# Reshaping a nanobody's interface with ComFB, one side chain at a time

The starting design is a 115-residue nanobody that sits against two helical stretches and a loop of competence protein ComFB from Deferribacterales. All the structures and binding outcomes described here come from computation, and none has been measured.

Target sequence: MSKINIYDIDKIKNINEKRVWELLINFYEEHPEFCTCRDCVLDVAAITLNTIPPHYQVSDDISTAIKKISDEEILKVILEAAIRVSKYPHHI

Starting nanobody: QLQLVESGGGLVQAGGSMRLSCAASRNLDYVSVGWHRQAPGKQRELVAKILVDYTMYADSVKGRFTISRDNTKNTVYLQMNSLKVEDTAVYYCAAYDILTRRSYWGQGTQVTVSS

Backbone model:
């Protein structure tokens, strides 16, 4: 068995997953006119994460050398995703 | 900074109509705009809200009030029809910038509905 097989891939995290989720919570609190069902919210989250640049790193790494996407840019993507999902609320 | 200037308030008879305007100092891309009102001795309440083409209304005004926006003029309107004495209040335009999560308020305009 390869030496690397004991390494834990769960240590590699997309650092934006929690950020996107927290910003989504704030977004839906301010804009209850959008559908908040599980499927719509998760579709918006997935579209957002697939639209912003991927940012994976080792979960214990507190590096600030790599420039993070701003909250403003994430919120722009969230709004555009929410508009897209709202046009197809049954996921056409 | 986003500045909001309300206009169009005044005195109107019950059953009448009035249109409020809220002119913004810049474009309203990614900005949610709402009208709130506060009657004497009461809490301020949301009346209507618009974000892109999505609108929301308080139950007390649904079917009587229409919120709309003109992006070429950076202006949001509240058309108020079938006005009732209980619609008497100071009406405030409020904007929420979604990207910065900052709120901005106008100075308010008085609407008085007489019987």
């Amino acid at each position: 068995m390869s030496k690397i097989n004991i390494y834990d891939i769960d240590k590699i995290k997309n650092i934006n997953e929690k950020r996107v989720w927290e910003l989504l919570i704030n977004f839906y609190e301010e804009h209850p006119e959008f559908c908040t069902c599980r499927d719509c919210v998760l579709d918006v989250a997935a579209i957002t994460l697939n639209t912003i640049p991927p940012h994976y790193q080792v979960s214990d790494d507190i590096s600030t050398a790599i420039k993070k996407i701003s909250d403003e840019e994430i919120l722009k993507v969230i709004l555009e995703a929410a508009i897209r999902v709202s046009k197809y609320p049954h996921h056409i | 900074q986003l500045q909001l200037v309300e206009s169009g308030g005044g005195l109107v008879q019950a059953g009448g109509s009035m249109r409020l305007s809220c002119a913004a100092s810049r474009n309203l891309d990614y900005v949610s705009v709402g009208w709130h009102r506060q009657a004497p001795g009461k809490q301020r309440e949301l009346v209507a809200k618009i974000l892109v083409d999505y609108t929301m209304y308080a139950d007390s005004v649904k079917g009587r009030f229409t919120i709309s926006r003109d992006n070429t003029k950076n202006t949001v309107y509240l058309q108020m029809n079938s006005l009732k004495v209980e619609d008497t209040a100071v009406y405030y335009c409020a904007a929420y910038d979604i990207l910065t999560r900052r709120s901005y308020w106008g100075q308010g305009t008085q609407v008085t509905v007489s019987s």

Residues are numbered sequentially along each chain, without an antibody numbering scheme.

All three of the nanobody's binding loops take part. In CDR1, Tyr30 lies against the target helix that runs through Lys76, Leu79 and Glu80. CDR2 uses Lys49, Leu51, Val52, Tyr54 and Met56 to cover the target's loop from His31 to Phe34 and the helical surface beside it. In CDR3, Tyr96 and Ile98 meet the target around His31, while Leu99 and Arg101 reach the stretch from Asp71 to Lys76.

Each candidate is made from the best design so far, called the parent sequence, and is compared with it.

## I98V

Ile98 in CDR3 rests against the target's His31 and Leu79. Valine keeps its branched, hydrophobic character with one carbon fewer.

Predicted binding is stronger, and I98V joins the parent sequence. Val98 now contacts the target's Phe27, which suggests that the shorter side chain settles differently into the space between the helices.

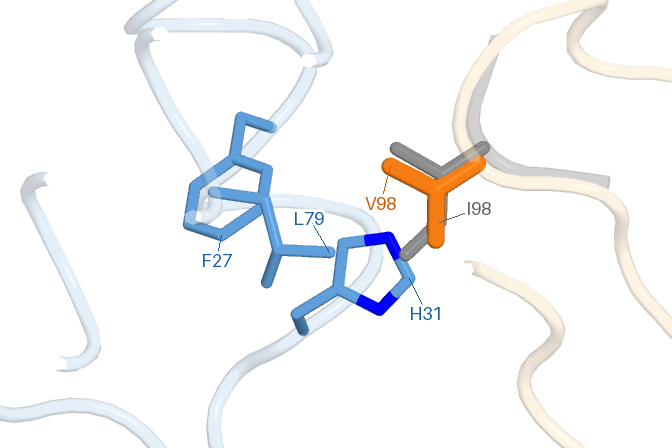
I98V beside Phe27, His31 and Leu79, with the old side chain in gray, the new one in orange and target residues in blue. Each close-up shows one of several predicted models, with close polar atoms joined by dashes; the text counts only contacts that most of the models share.

## R101K

Arg101 in CDR3 forms a salt bridge with the target's Asp71 and leans on Leu75. Lysine offers the same charge on a shorter side chain.

Computed binding goes down sharply, so arginine stays. The candidate cannot be placed on the target with confidence. Charge alone seems insufficient here, and arginine's reach or its broad guanidinium group may matter.

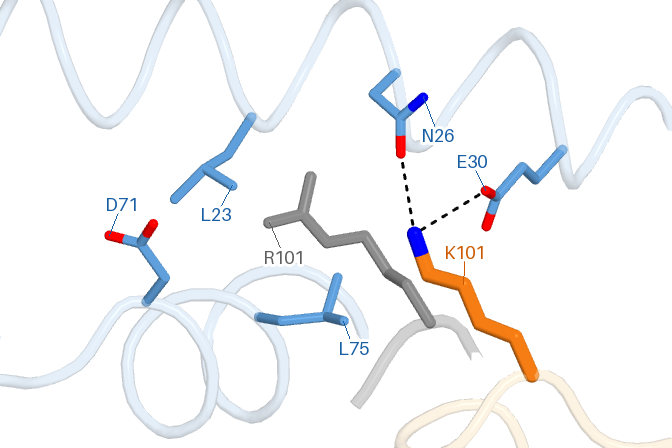
R101K with the target's Asn26, Asp71 and Leu75.

## L99V

Leu99, also in CDR3, touches Glu72, Leu75 and Lys76 on the target helix. This substitution shortens it and moves the branch next to the backbone.

The result is much weaker predicted binding, and the parent sequence is kept. With no reliable pose to inspect, one can only suggest that valine's branch fits poorly against the helix or disturbs the loop.

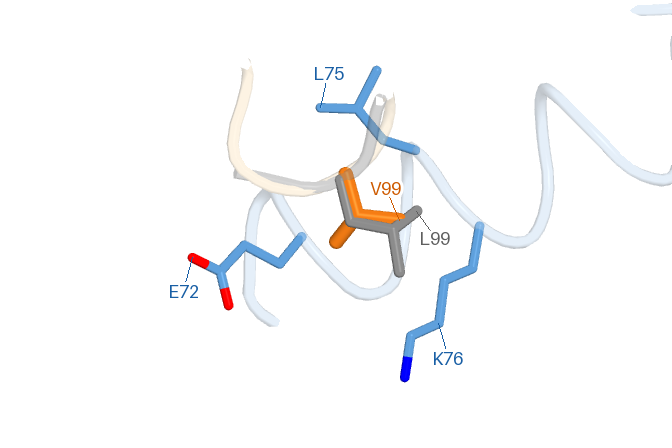
L99V next to the target's Glu72, Leu75 and Lys76.

## V98Y

This candidate replaces the nanobody's Val98, which contacts the target's Phe27, with a large aromatic tyrosine.

Predicted binding is far weaker, and Val98 remains. No convincing bound arrangement emerges. Since valine outperforms both isoleucine and tyrosine, the likely explanation is limited room.

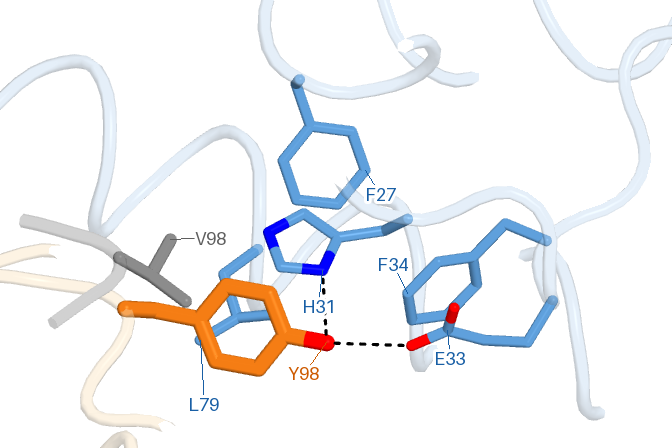
V98Y among the target's Phe27, His31, Phe34 and Leu79.

## M56F

Met56 in CDR2 lies on the target's Pro32. Phenylalanine exchanges its flexible chain for a ring, a type of surface that often pairs well with proline.

Computed binding is about the same, so the parent sequence keeps methionine. Phe56 still touches Pro32, but the nanobody loses the Lys49 salt bridge to Glu33 and the Tyr54 hydrogen bond to Ser86. Either the ring compensates or those links contribute little individually.

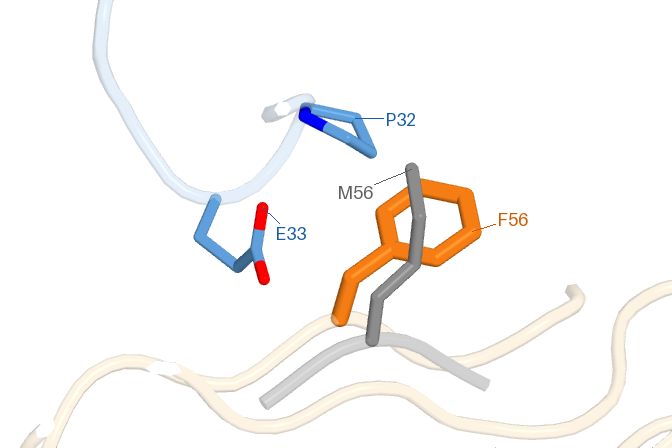
M56F alongside the target's Pro32 and Glu33.

## L99P

Here Leu99, with its contacts to the target's Glu72, Leu75 and Lys76, becomes proline, whose ring restricts the backbone.

Computed binding goes up, and L99P is carried forward with I98V. Pro99 keeps Glu72 and Lys76 but gives up Leu75. Elsewhere, the nanobody gains packing from Tyr30 to Glu80, Met56 to Glu33 and Val98 to Leu79. Proline may hold CDR3 in a shape that seats the whole binder better, something valine at this position would not do.

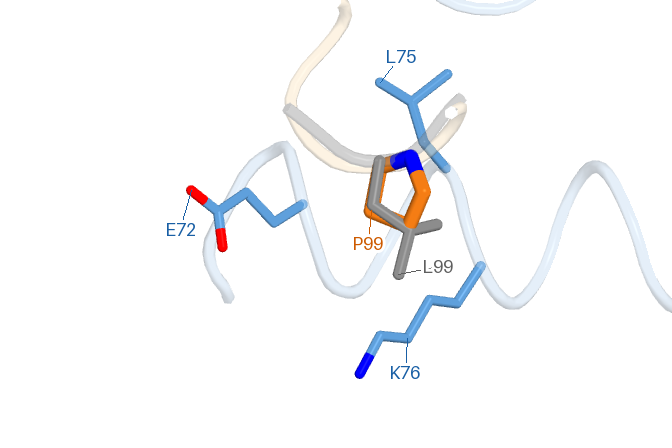
L99P against the target's Glu72, Leu75 and Lys76.

## K49E

Lys49 in CDR2 donates a hydrogen bond to the backbone of the target's Glu30 and makes a salt bridge with Glu33. Glutamate reverses its charge.

Predicted binding becomes much weaker, and lysine is retained. The complex has no dependable pose, but the chemistry suggests a cause: glutamate cannot donate that hydrogen bond, and it brings negative charge toward two acidic target residues.

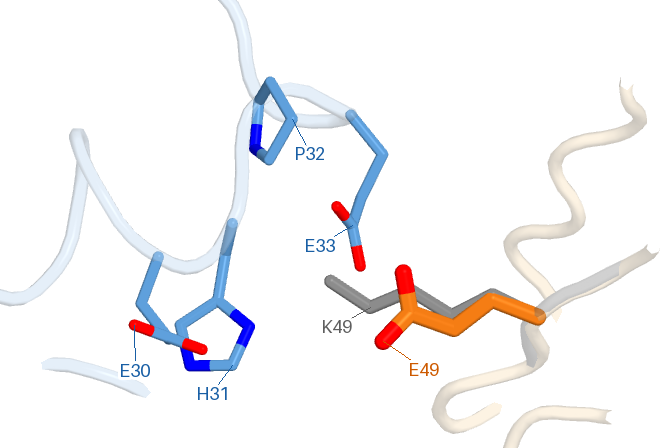
K49E laid onto the parent's pose, near the target's Glu30, His31 and Glu33.

## Y30P

Tyr30 in CDR1 spreads across the target's Lys76, Leu79 and Glu80, and hydrogen bonds to the last of these. The candidate puts proline in its place.

Computed binding drops steeply, leaving the parent sequence as it is. The nanobody's position becomes uncertain. Losing both the ring and the hydroxyl is a plausible cause, although proline could also distort CDR1.

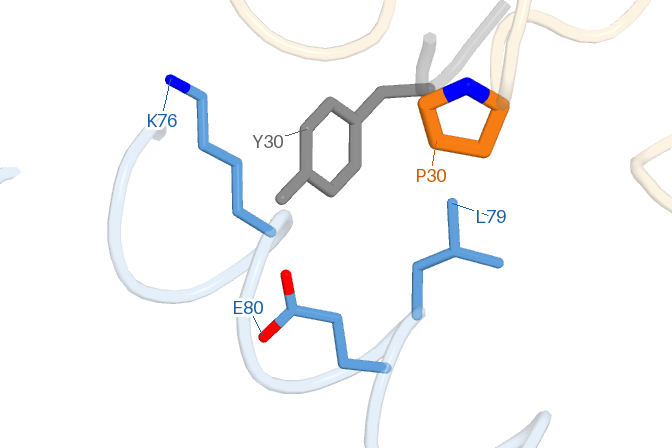
Y30P overlaid on the parent's pose, with the target's Lys76, Leu79 and Glu80.

## L51V

Leu51 in CDR2 nestles among the target's His31, Phe34 and Leu79. Valine is a smaller hydrophobic alternative.

There is little change in predicted binding, and the substitution is not kept. Val51 holds on to Phe34 and Leu79 but loses His31. Nearby contacts shuffle: the nanobody's Asp53 gains a salt bridge with Lys87, for example, while its Met56 leaves Pro32. The gains and losses appear to cancel.

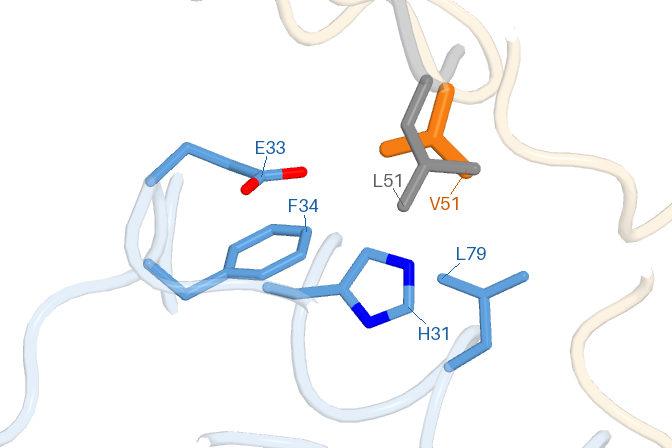
L51V with the target's His31, Phe34 and Leu79.

## P99R

The nanobody's Pro99 sits against the target's Glu72 and Lys76. Arginine introduces a long, positive side chain between these opposite charges.

This time predicted binding is far weaker, so proline stays. Arg99 touches the same two residues, and the contacts alone do not explain the loss. It is consistent with proline's value lying in backbone shape.

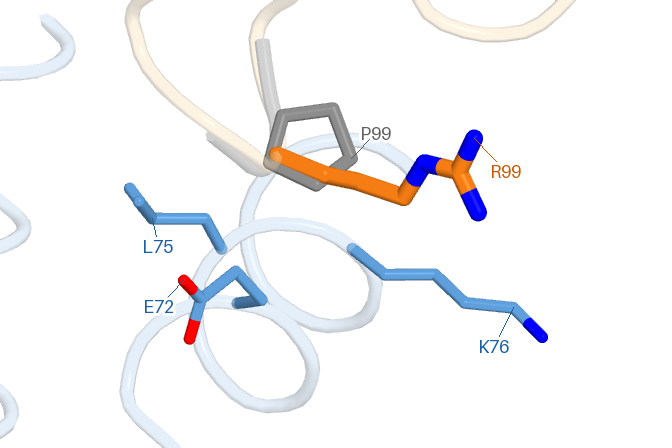
P99R beside the target's Glu72, Leu75 and Lys76.

## V52M

Val52 in CDR2 makes a hydrophobic contact with the target's Ile83. Methionine is longer and more flexible.

Computed binding holds roughly level, and the parent sequence keeps valine. Met52 meets the same Ile83, so the extra length seems to be tolerated without finding another partner.

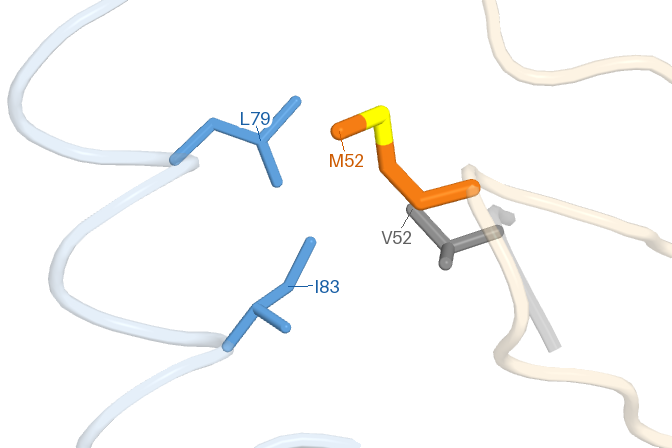
V52M near the target's Leu79 and Ile83.

## R101S

In the current parent's model, Arg101 lies on the target's Leu75 without the salt bridge to Asp71. Serine removes the charge and most of the side chain.

Predicted binding is weaker, and the substitution is dropped. Ser101 only grazes Leu75, suggesting that arginine's long stem supplies useful packing even when its tip is unpaired.

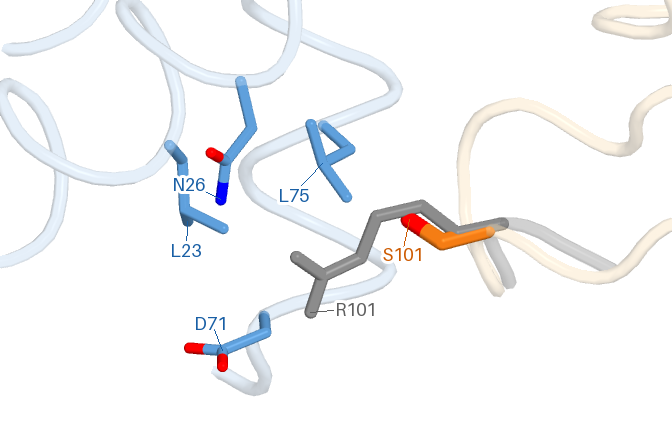
R101S with the target's Asn26, Asp71 and Leu75.

## R101K with Pro99 present

Lysine again replaces the nanobody's Arg101, now in a parent sequence that carries L99P and whose arginine contacts just the target's Leu75.

Computed binding goes down a long way, and Arg101 is kept. Lys101 still touches Leu75 and adds a hydrogen bond to the target's Asn26, while the nanobody's Tyr96 gains one to Glu30. These contacts do not account for the result, a reminder that extra hydrogen bonds need not make a better design.

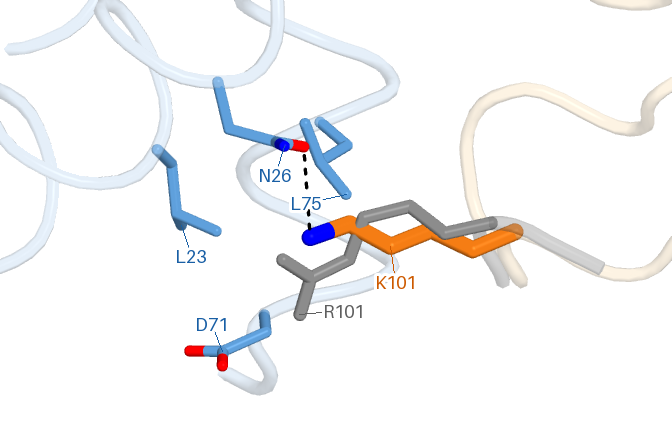
R101K near the target's Leu23, Asn26, Asp71 and Leu75.

## Y54N

Tyr54 in CDR2 covers the target's Glu33, Phe34 and Ser86, with a hydrogen bond to the serine. Asparagine is polar and much smaller.

Predicted binding hardly moves, and the parent sequence is unchanged. Asn54 keeps only Phe34, while the nanobody's Lys49 gains packing against Glu33. The tyrosine ring and its bond to Ser86 look dispensable.

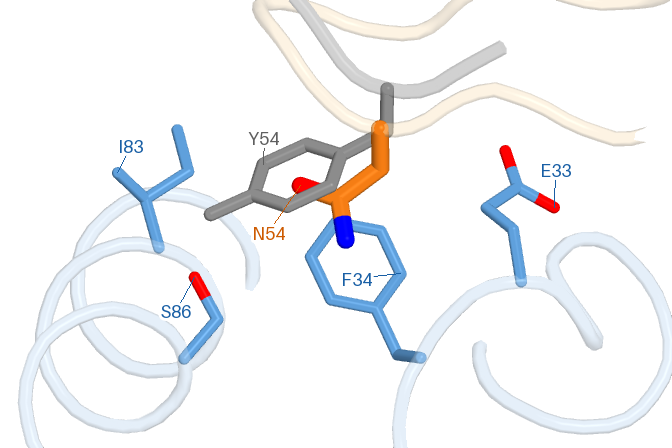
Y54N beside the target's Glu33, Phe34 and Ser86.

## L51G

Glycine at nanobody position 51 removes the leucine side chain that touches the target's His31, Phe34 and Leu79.

A large fall in computed binding follows, and the candidate is set aside. It has no well-defined pose. Given that valine is tolerated, glycine probably leaves too big a gap or makes CDR2 too flexible.

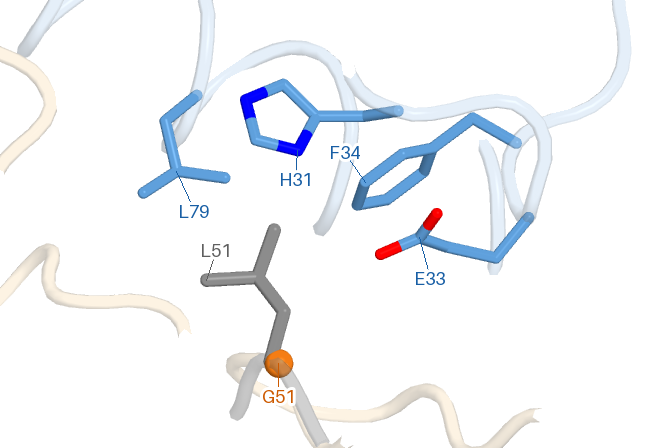
L51G superimposed on the parent's pose, with the target's His31, Phe34 and Leu79.

## L51N, Y54L and T100S

This candidate makes three substitutions. In CDR2, Leu51 contacts the target's His31, Phe34 and Leu79, and Tyr54 contacts Glu33, Phe34 and Ser86. In CDR3, Thr100 rests on the target's Glu72.

Together they give stronger predicted binding, and all three enter the parent sequence. Asn51 hydrogen bonds to His31 and Glu33 and fits against Glu33 and Phe34. Leu54 covers Glu33 and Phe34 without reaching Ser86, and Ser100 scarcely meets Glu72. The nanobody's Lys49 adds a hydrogen bond to His31 and packing on Glu33, and its Val98 reaches Leu75.

Asparagine may suit this spot because it fills space while also pairing with the target loop's polar groups. None of the three substitutions is tested alone, however, so the credit belongs to the set.

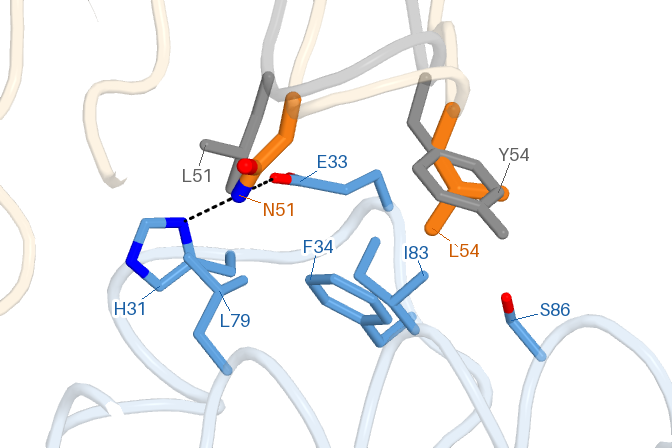
L51N and Y54L with the target's His31, Glu33, Phe34 and Ser86.

## N51P, L54I and R101S

The nanobody's Asn51 hydrogen bonds to the target's His31 and Glu33, and its Leu54 lies over Glu33 and Phe34. Its Arg101 touches Leu75 and, in this parent, again pairs with Asp71. They become proline, isoleucine and serine respectively.

Predicted binding is much weaker, and none is carried forward. Pro51 touches only Glu33 and makes neither hydrogen bond, Ile54 keeps only Phe34, and Ser101 just brushes Leu75. Lys49 also loses its bond to the target's His31. R101S is unfavorable alone in an earlier parent and probably contributes, as may the loss of the polar network, but their shares cannot be separated.

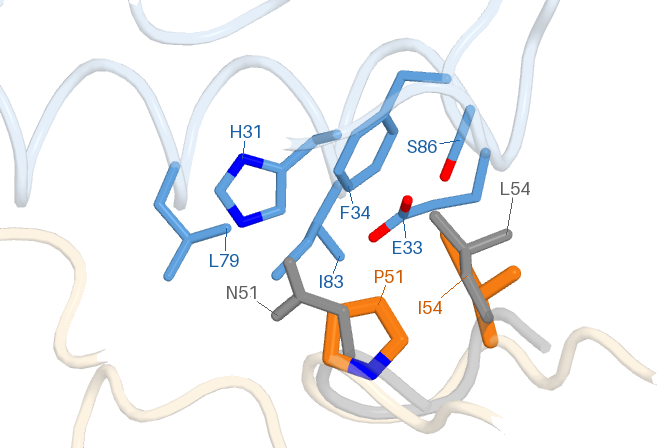
N51P and L54I beside the target's His31, Glu33 and Phe34.

## The final design: L51N, Y54L, I98V, L99P and T100S

The best design overall carries these five substitutions. Its predicted binding is far stronger than that of the starting nanobody, although confidence in the modelled interface is only moderate.

Final nanobody: QLQLVESGGGLVQAGGSMRLSCAASRNLDYVSVGWHRQAPGKQRELVAKINVDLTMYADSVKGRFTISRDNTKNTVYLQMNSLKVEDTAVYYCAAYDVPSRRSYWGQGTQVTVSS

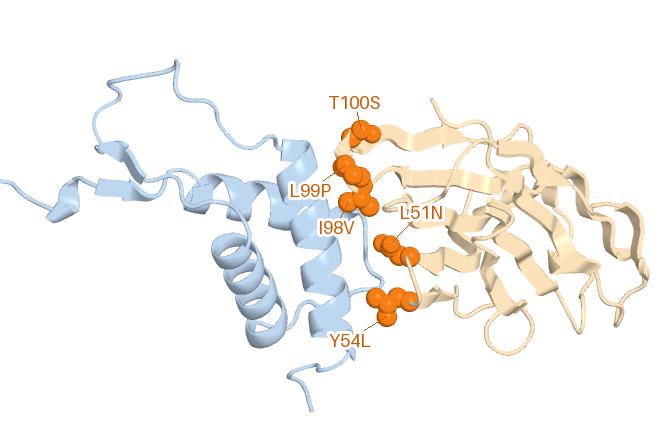
The final complex, with the target in pale blue, the nanobody in pale orange and side chains that differ from the start as orange spheres.

## What ComFB wants from a binder

At the target's Glu30 to Phe34 stretch, the predictions favor hydrogen bond donors and a positive charge, supplied by the binder's Lys49 and Asn51. Position 51 appears to need a side chain: leucine and valine perform alike, and asparagine features in the best design together with Leu54 and Ser100. Binder positions 52, 54 and 56 are more forgiving of the substitutions tried.

Along the target helix from Asp71 to Glu80, the favored binder has tyrosine at 30 for packing and a hydrogen bond, and a compact valine at 98 between the target's Phe27, Leu75 and Leu79. It has proline at 99, probably to shape the loop, and arginine at 101 to lie on Leu75 within reach of Asp71.

The predictions argue against a negative charge at binder position 49, glycine at 51, proline at 30, a bulky ring at 98, and valine or arginine at 99. They also disfavor shortening Arg101, whether to serine or to the seemingly conservative lysine.